The target is cold shock protein CspA from Rhodobacterales.

Target sequence: MPSGTVKWFNTTKGYGFIEPDEGGKDVFVHISQVERSGLTGLSDNMKVGYELTEGRDGRQMAGDIRPL

Starting nanobody, numbered sequentially along its chain: QVQLQESGGGLVQPGGSLRLSCAASGRTDDVLSMGWFRQAPGKGREFVASIYVEGGITDYTDSVKGRFTISRDNAKNTMYLQMNNLKPEDTATYYCARQDEEDYDPDDESSLHWGQGTQVTVSS

Predicted structure:
Amino acid sequence: MPSGTVKWFNTTKGYGFIEPDEGGKDVFVHISQVERSGLTGLSDNMKVGYELTEGRDGRQMAGDIRPL
Amino acid sequence: QVQLQESGGGLVQPGGSLRLSCAASGRTDDVLSMGWFRQAPGKGREFVASIYVEGGITDYTDSVKGRFTISRDNAKNTMYLQMNNLKPEDTATYYCARQDEEDYDPDDESSLHWGQGTQVTVSS
């Protein structure tokens, strides 16, 4: 299961980035996926599990987000 | 008025290089990202590369990783795609795209603003 730490999340703009525990590029996360995961937002430095998913434009982002 | 103007396409031999440019005109709206998509004859439009304005995070489709590099000149609001080691399968119309923060819906591709496209042909 992919996991990481929320690098930052801006609730006004509705997006942020997760730093993967396994390394690599930061993963984009949008508020729509946060809300689908049953959350109202993410906090900076919060540890999360997630799945890589694709938006309809084919770009990867985090989904199925779970606080750890 | 937002306009996206692509340039740099052309005919190139396999193994060659091209650099695409996309100049965005207009106001300094909240831009989330810019990117390149391509459409080959008989295929749908596919993602190639993107760059997020915040932090400069880049993403690439697997088939171009290591060969294509996306970059952005913040001062000019211009995005570039450096395409190296071109292959015949890279032949397509390349479209510049812009995603504003306010309009972004990952479930709705229609929120992208598109340029007119520039042709890249890789052939002997």
């Amino acid at each position: 299961m992919p996991s990481g730490t929320v690098k930052w999340f801006n609730t006004t703009k509705g997006y942020g980035f997760i730093e993967p525990d396994e390394g690599g590029k930061d993963v984009f996360v949008h508020i729509s996926q946060v809300e689908r995961s049953g959350l109202t937002g993410l906090s900076d430095n919060m540890k999360v599990g997630y799945e890589l998913t694709e938006g309809r434009d084919g770009r990867q982002m985090a989904g199925d987000i779970r606080p750890l | 008025q937002v306009q996206l103007q692509e340039s740099g396409g052309g005919l190139v031999q396999p193994g060659g290089s091209l650099r695409l440019s996309c100049a965005a005109s207009g106001r300094t709206d909240d831009v989330l990202s810019m990117g390149w998509f391509r459409q080959a004859p008989g295929k749908g439009r596919e993602f190639v590369a993107s760059i997020y304005v915040e932090g400069g995070i880049t993403d690439y489709t697997d088939s171009v990783k290591g060969r294509f590099t996306i970059s952005r000149d913040n001062a000019k609001n211009t995005m570039y795609l450096q395409m190296n080691n071109l292959k015949p399968e890279d032949t397509a119309t390349y479209y510049c795209a812009r995603q504003d923060e306010e309009d972004y819906d990952p479930d709705d591709e229609s929120s992208l603003h598109w340029g007119q496209g520039t042709q890249v042909t890789v052939s002997s």

The structures and binding effects described here, however plausible, are computed rather than measured.

## Round 1

The starting design is the first incumbent, the design to beat. Its E101 forms a salt bridge with target K13 and a hydrogen bond with target Y15, while Y104 rests against target F28 and H30. Would you expect E101Y+Y104D to push affinity up or down?

Result: Down, by prediction, and the incumbent stays. The variant cannot be placed reliably on the target, so its contacts offer no explanation.

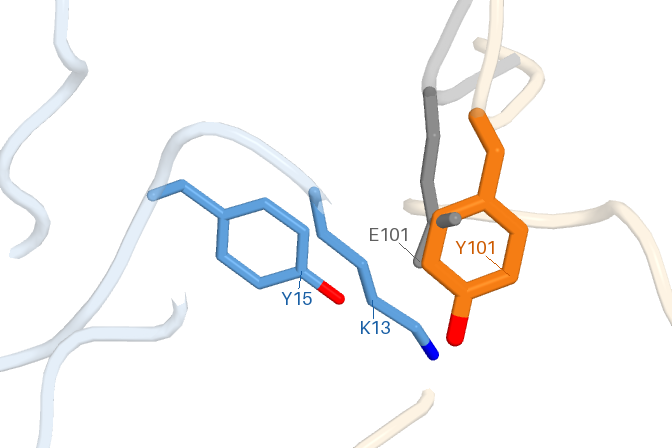
E101Y near target K13 and Y15, overlaid on the earlier pose, with the old side chain gray, the new one orange and target residues blue. These views use one predicted model apiece and draw its polar contacts as dashes; some don't hold up in repeat predictions, and the text doesn't count them.

## Round 2

In CDR3, binder D107 pairs with target R36 and makes a backbone hydrogen bond to target R56; L112 grazes target D57. Is D107S+L112F a gain, a loss or a wash?

Result: A predicted wash, so neither change is kept. S107 retains only the backbone bond, F112 replaces binder F37 against target D57, and binder S50 and Q99 gain hydrogen bonds to target R59. The gains and losses may cancel.

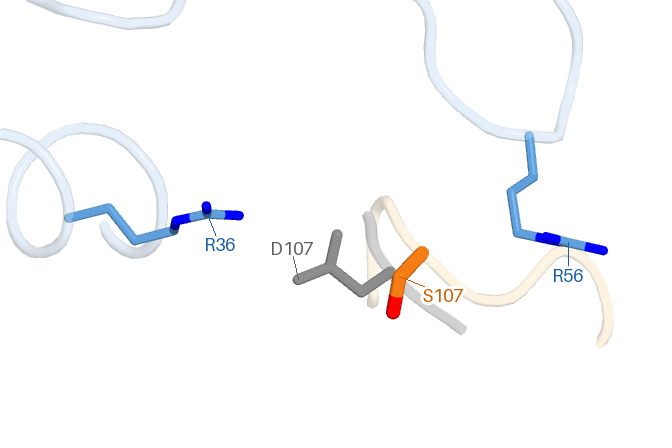
D107S with target R36 and R56.

## Round 3

Binder T58 hydrogen-bonds through its backbone to target K25, and L112 just reaches target D57. Up, down or flat: binding after T58D+L112I?

Result: Flat, as modelled; the incumbent stands. D58 keeps the bond, which probably needs no particular side chain, and I112 makes no lasting contact.

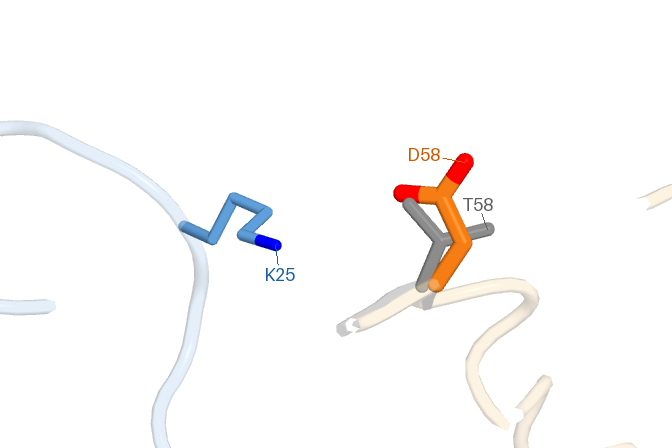
T58D beside target K25.

## Round 4

Neither D30 in the binder's CDR1 nor G55 in its CDR2 touches the target consistently. Does D30G+G55E bind less well than the incumbent?

Result: No, it is predicted to bind better and becomes the incumbent. G30 stays out of contact, while E55 forms a salt bridge with target K7, hydrogen-bonds to target W8 and lies against both that ring and target F17. These contacts plausibly outweigh the like charge of nearby target D26, though D30G may contribute too.

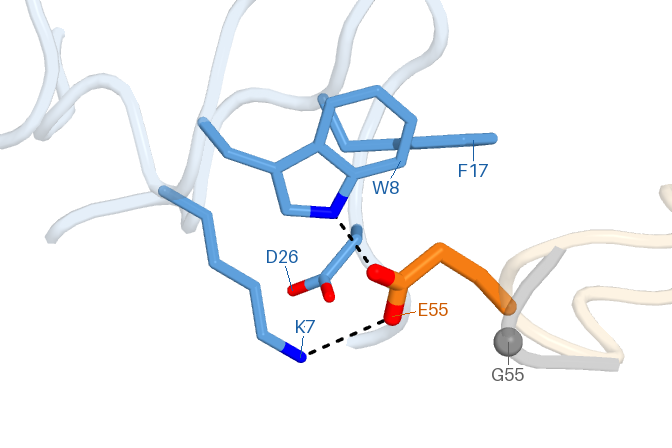
G55E among target K7, W8, F17 and D26.

## Round 5

Binder I57 sits against target F17, K25 and D26, while L112 has no stable partner. Does I57V+L112Y enhance binding?

Result: Yes, predicted binding improves, and both changes carry forward. V57 touches only target F17, and Y112 both leans on and hydrogen-bonds to target D57. Binder Y52 and Q99 also pick up target R59. A tyrosine hydroxyl suits an aspartate, which may help, but the two changes are not tested apart.

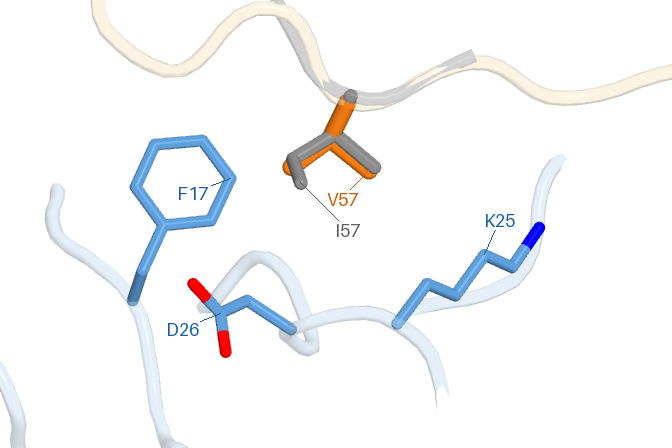
I57V with target F17, K25 and D26.

## Round 6

Binder Y52 nestles against target F17, F28 and R59, and V57 also meets target F17. What happens to binding with Y52I+V57N?

Result: It is predicted to fall sharply, and the pair is dropped. I52 keeps the same partners and N57 adds a hydrogen bond to the backbone of target D26, but binder F47 loses target R59. Removing a ring from this aromatic patch is one possible cause.

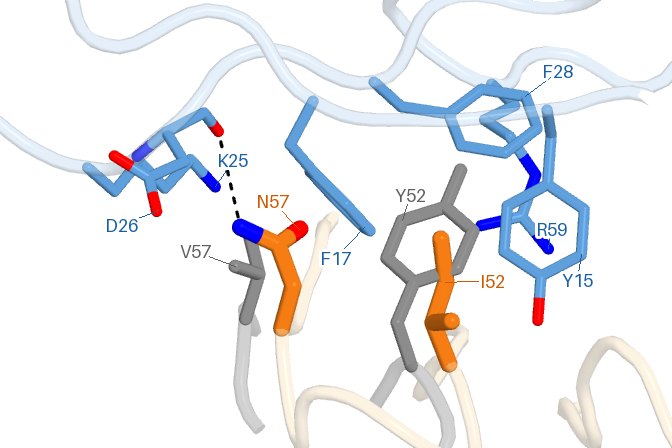
Y52I+V57N with target Y15, F17, K25, D26, F28 and R59.

## Round 7

Binder E101 still lies against target K13 and Y15, with a salt bridge to one and a hydrogen bond to the other. In your view, does E101Y alone push affinity up or down?

Result: Up, by prediction, giving a new incumbent. Y101 surrenders both polar bonds but still contacts both residues. A broad ring may suit the target's tyrosine and the hydrocarbon stem of its lysine better than a charge does. This also points to Y104D as the likely liability in round 1.

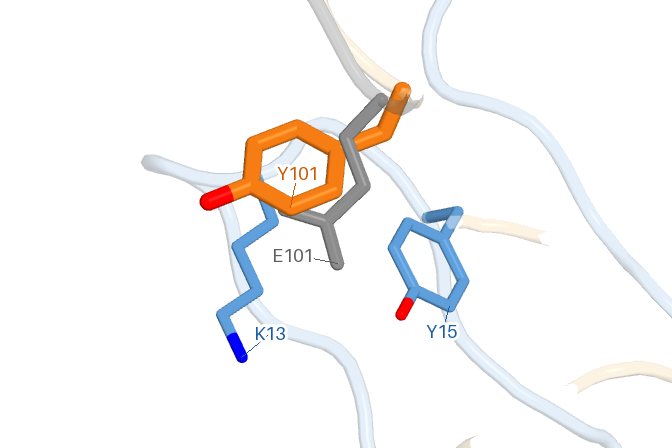
E101Y beside target K13 and Y15.

## Round 8

Binder Y52 continues to touch target F17, F28 and R59. A quick check on Y52I alone: gain, loss or wash?

Result: A large predicted loss, so Y52 stays. I52 reaches the two phenylalanines but not target R59, which also loses binder F47 and S50. A short, branched side chain seems a poor substitute for the ring, and could account for round 6.

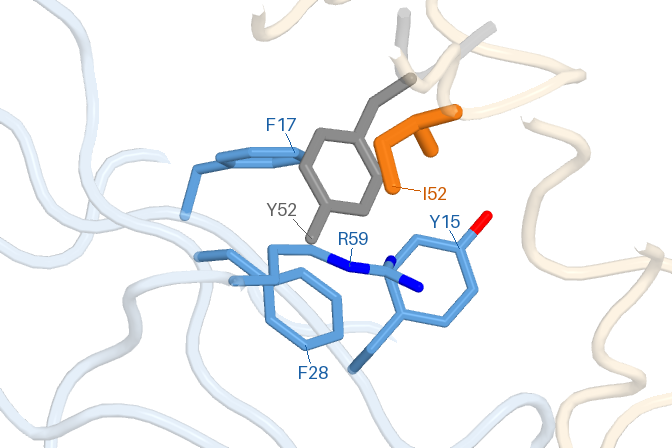
Y52I with target Y15, F17, F28 and R59.

## Round 9

Binder V57 now contacts target F17 and K25, and the backbone of T58 bonds to that lysine. Is binding up, down or flat after V57N+T58I?

Result: Down in the prediction; the incumbent holds. N57 touches only target F17, and I58 preserves the backbone bond. Binder F47 and S50 lose target R59, suggesting a wider shift that cannot be assigned to either change.

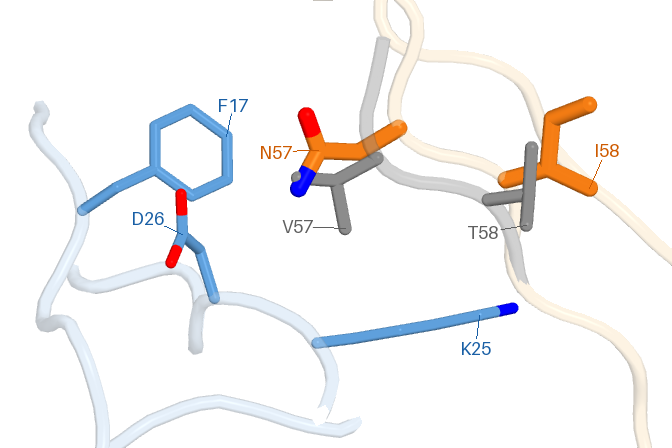
V57N+T58I with target F17, K25 and D26.

## Round 10

Binder L32, in CDR1, rests on target Y15 and F28, and Y52 on target F17, F28 and R59. Does L32F+Y52F bind less well than the incumbent?

Result: Yes, far less well as computed, and it is set aside. Both new rings keep the old partners, but binder F47 and S50 again lose target R59. Extra bulk at 32 or the missing hydroxyl at 52 could be responsible.

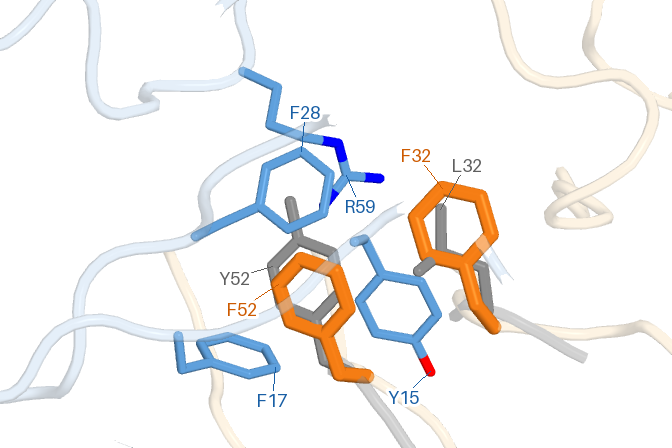
L32F+Y52F with target Y15, F17, F28 and R59.

## Round 11

Binder V57 lies against target F17 and K25, while E109, in CDR3, only brushes target R56. Does V57N+E109L enhance binding?

Result: Yes, predicted binding improves greatly, and this becomes the incumbent. N57 keeps target F17, and binder L109 and F37 settle against target D57. Binder E55 gains target Y15 and loses its salt bridge. Replacing an acid with leucine near a target aspartate may ease repulsion and improve packing. V57N's presence in two losing pairs hints that E109L matters, but neither is tested alone.

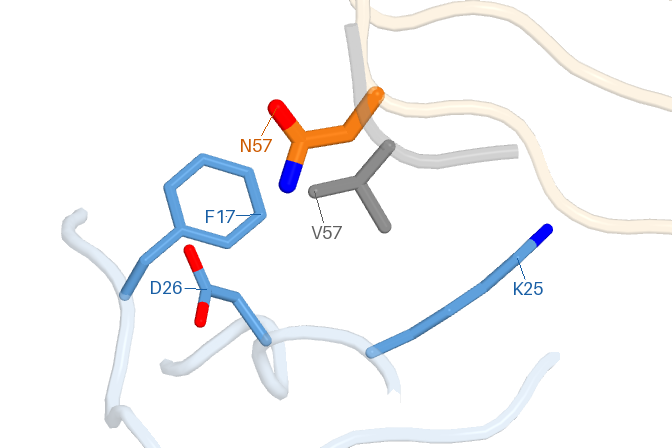
V57N with target F17, K25 and D26.

## Round 12

Binder Y52 touches target F17 and F28. P106 sits against target M61 and forms backbone-to-backbone hydrogen bonds with target R56 and D57. What happens to binding with Y52F+P106L?

Result: It is expected to drop steeply, so neither is kept. F52 retains both partners, but L106 has no lasting contact. Proline may hold CDR3 in shape for backbone pairing, though the lost hydroxyl at 52 remains a suspect.

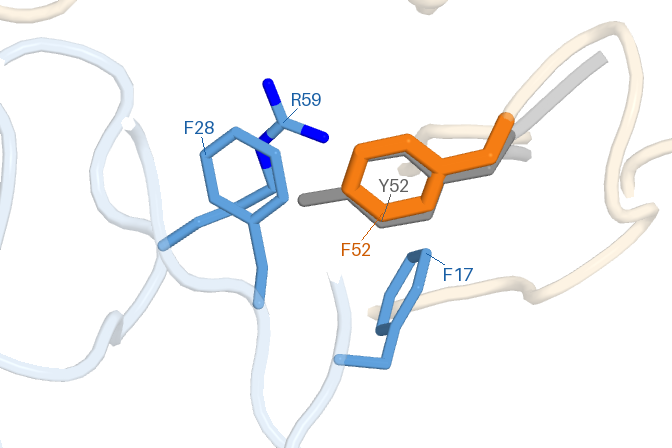
Y52F with target F17, F28 and R59.

## Round 13

Binder S50 hydrogen-bonds to target R59, and T58 now makes two hydrogen bonds to target K25. Which way do you think S50Q+T58F pushes affinity?

Result: Far down, by prediction; the incumbent remains. Q50 still bonds to the arginine and also presses against it, while F58 keeps the backbone bond and trades the other for packing. Crowding is possible, but the contacts do not explain so large a fall.

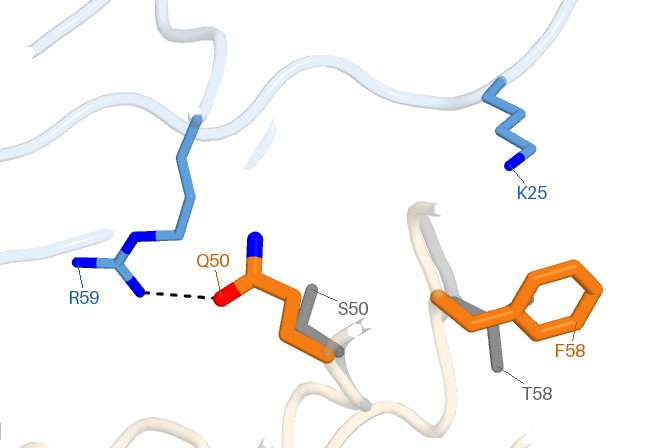
S50Q+T58F with target K25 and R59.

## Round 14

Binder S50 bonds to target R59, and E54 forms a salt bridge with target K13. Gain, loss or wash for S50W+E54F?

Result: A heavy computed loss, and both are discarded. W50 meets the arginine without a hydrogen bond, binder S33 loses its own bond to it, and F54 finds no stable partner. Large rings appear to be poor replacements for these polar links to basic residues.

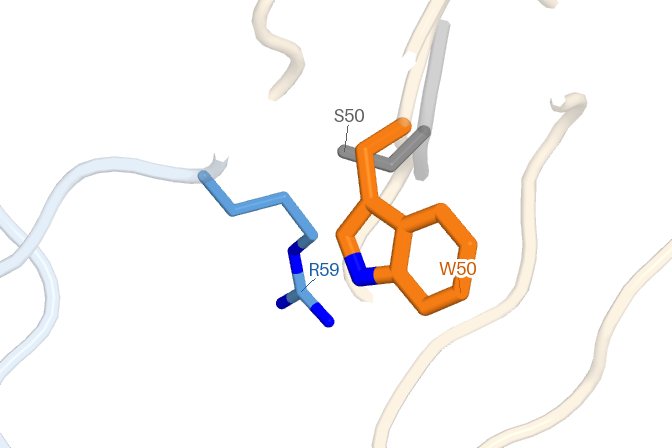
S50W beside target R59.

## Round 15

Binder D107 rests on target R56 and hydrogen-bonds to its backbone, while S50 holds target R59. Up, down or flat: binding after S50T+D107V?

Result: Sharply down, as modelled, leaving the incumbent in place. T50 scarcely reaches target R59, V107 only skims target R36 and R56, and binder P106 loses its backbone bond to target D57. Lost hydrogen bonds at either site may explain the drop.

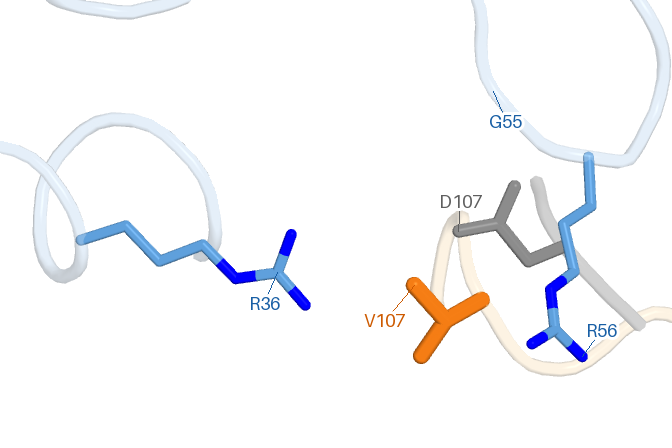
D107V with target R36, G55 and R56.

## Round 16

Binder Y104 covers target F28 and H30, while P106 touches target M61 and pairs with the backbone of target R56 and D57. Does Y104I+P106M bind less well than the incumbent?

Result: Yes, much less well in the prediction, and it is not adopted. I104 falls out of contact, and M106 moves onto target F28 and R59 without the backbone bonds. A flexible methionine apparently cannot make up for the missing ring and proline.

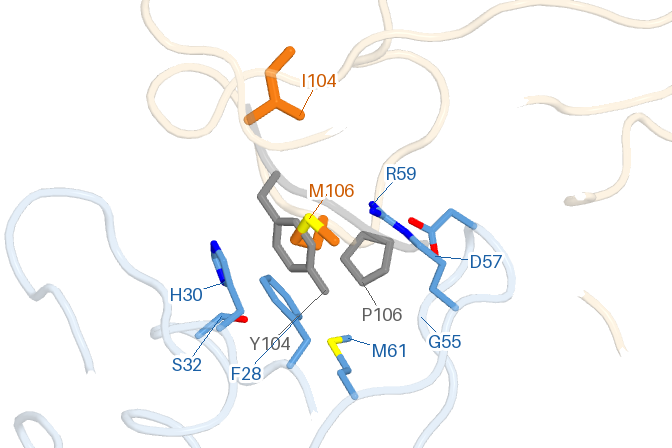
Y104I+P106M with target F28, H30, S32, G55, D57, R59 and M61.

## Round 17

Binder D59 makes only glancing contact with target K25, and Y104 lies on target F28 and H30. Does D59K+Y104Q enhance binding?

Result: No, predicted binding is greatly reduced, and the incumbent stays. No reliable bound arrangement emerges. Placing lysine near lysine and removing an aromatic contact are both plausible costs, but remain conjecture.

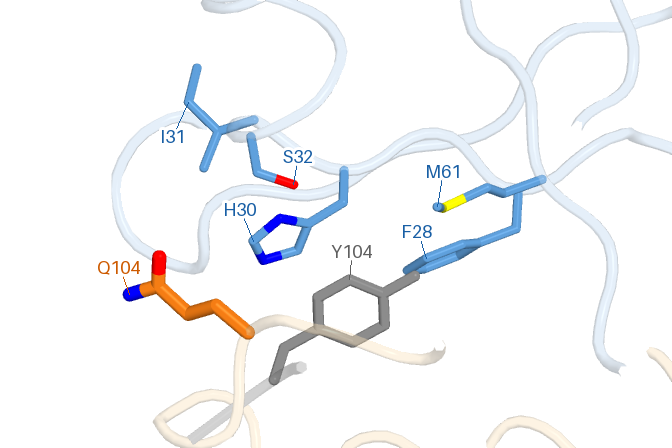
Y104Q overlaid on the earlier pose, with target F28, H30, I31, S32 and M61.

## Round 18

Binder E55 lies across target W8, Y15 and F17 and hydrogen-bonds to the tyrosine. What happens to binding with E55K?

Result: It is predicted to fall a long way, so E55 stays. K55 touches only target W8. The lost packing and hydrogen bond probably matter, and a positive charge may be unwelcome near target K7 and K13.

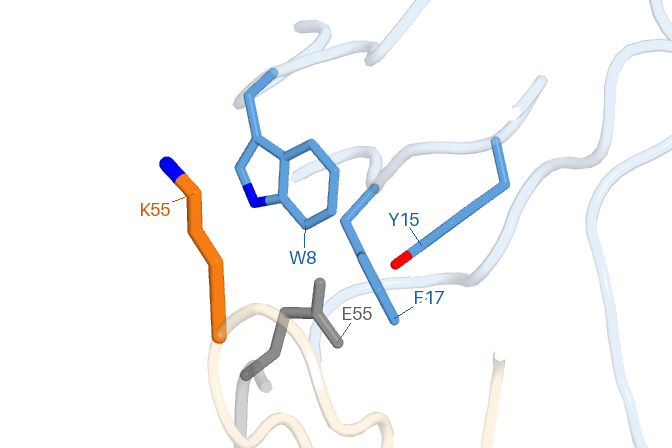
E55K with target W8, Y15 and F17.

## Round 19

Binder Y101 rests against target K13 and Y15. Y112 leans on target D57 and hydrogen-bonds to both it and target R59. Would you say Y101E+Y112M pushes affinity up or down?

Result: Far down, by prediction, and both tyrosines stay. E101 regains its salt bridge and hydrogen bond, but M112 makes no consistent contact. Undoing the gain of round 7 probably costs something, and losing the bonds at 112 may add to it.

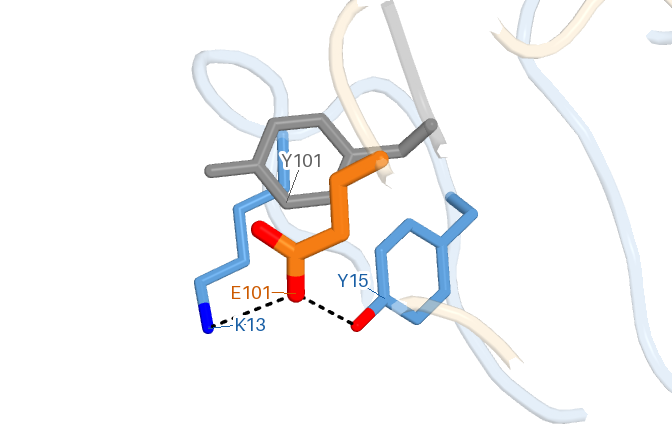
Y101E beside target K13 and Y15.

## What does this target want from a binder?

The best design comes from round 11 and is predicted to bind far better than the start, with a confidently modelled interface. It carries D30G+G55E+I57N+E101Y+E109L+L112Y.

Final sequence: QVQLQESGGGLVQPGGSLRLSCAASGRTDGVLSMGWFRQAPGKGREFVASIYVEEGNTDYTDSVKGRFTISRDNAKNTMYLQMNNLKPEDTATYYCARQDYEDYDPDDLSSYHWGQGTQVTVSS

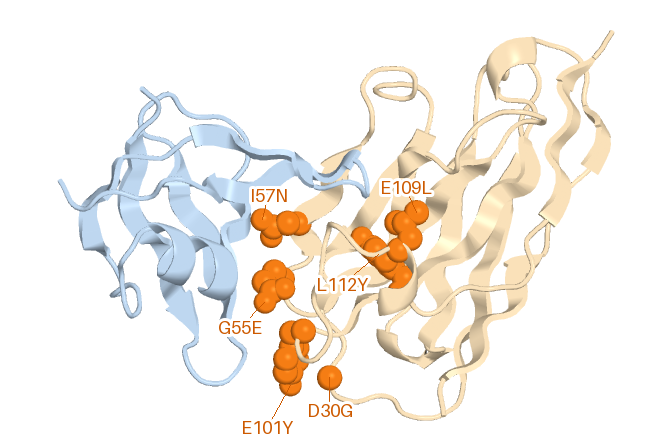
The final complex, with the target pale blue, the binder pale orange and side chains that differ from the start as orange spheres.

The predictions favor covering the target's aromatic face with tyrosines: binder Y52 on target F17 and F28, Y101 on target K13 and Y15, and Y104 on target F28 and H30. Binder L32 and N57 fill out this patch, while glutamates serve at 54, opposite target K13, and at 55, across target W8, Y15 and F17. Single changes support Y52, E55 and Y101; the other preferences rest on paired changes and modelled contacts.

Along target R56 to R59, the predictions favor a small serine at binder position 50, proline at 106 for backbone pairing, a polar residue at 107, leucine at 109 and a hydrogen-bonding tyrosine at 112. Binder S33, F37, F47 and Q99 also touch this stretch but are never varied.

The predictions argue most directly against isoleucine at 52 and lysine at 55. Every variant that enlarges S50, puts phenylalanine at 52, or replaces Y104 or P106 also fares worse, always alongside another change. Nor is a salt bridge automatically worth keeping: at binder position 101, a ring is predicted to do better.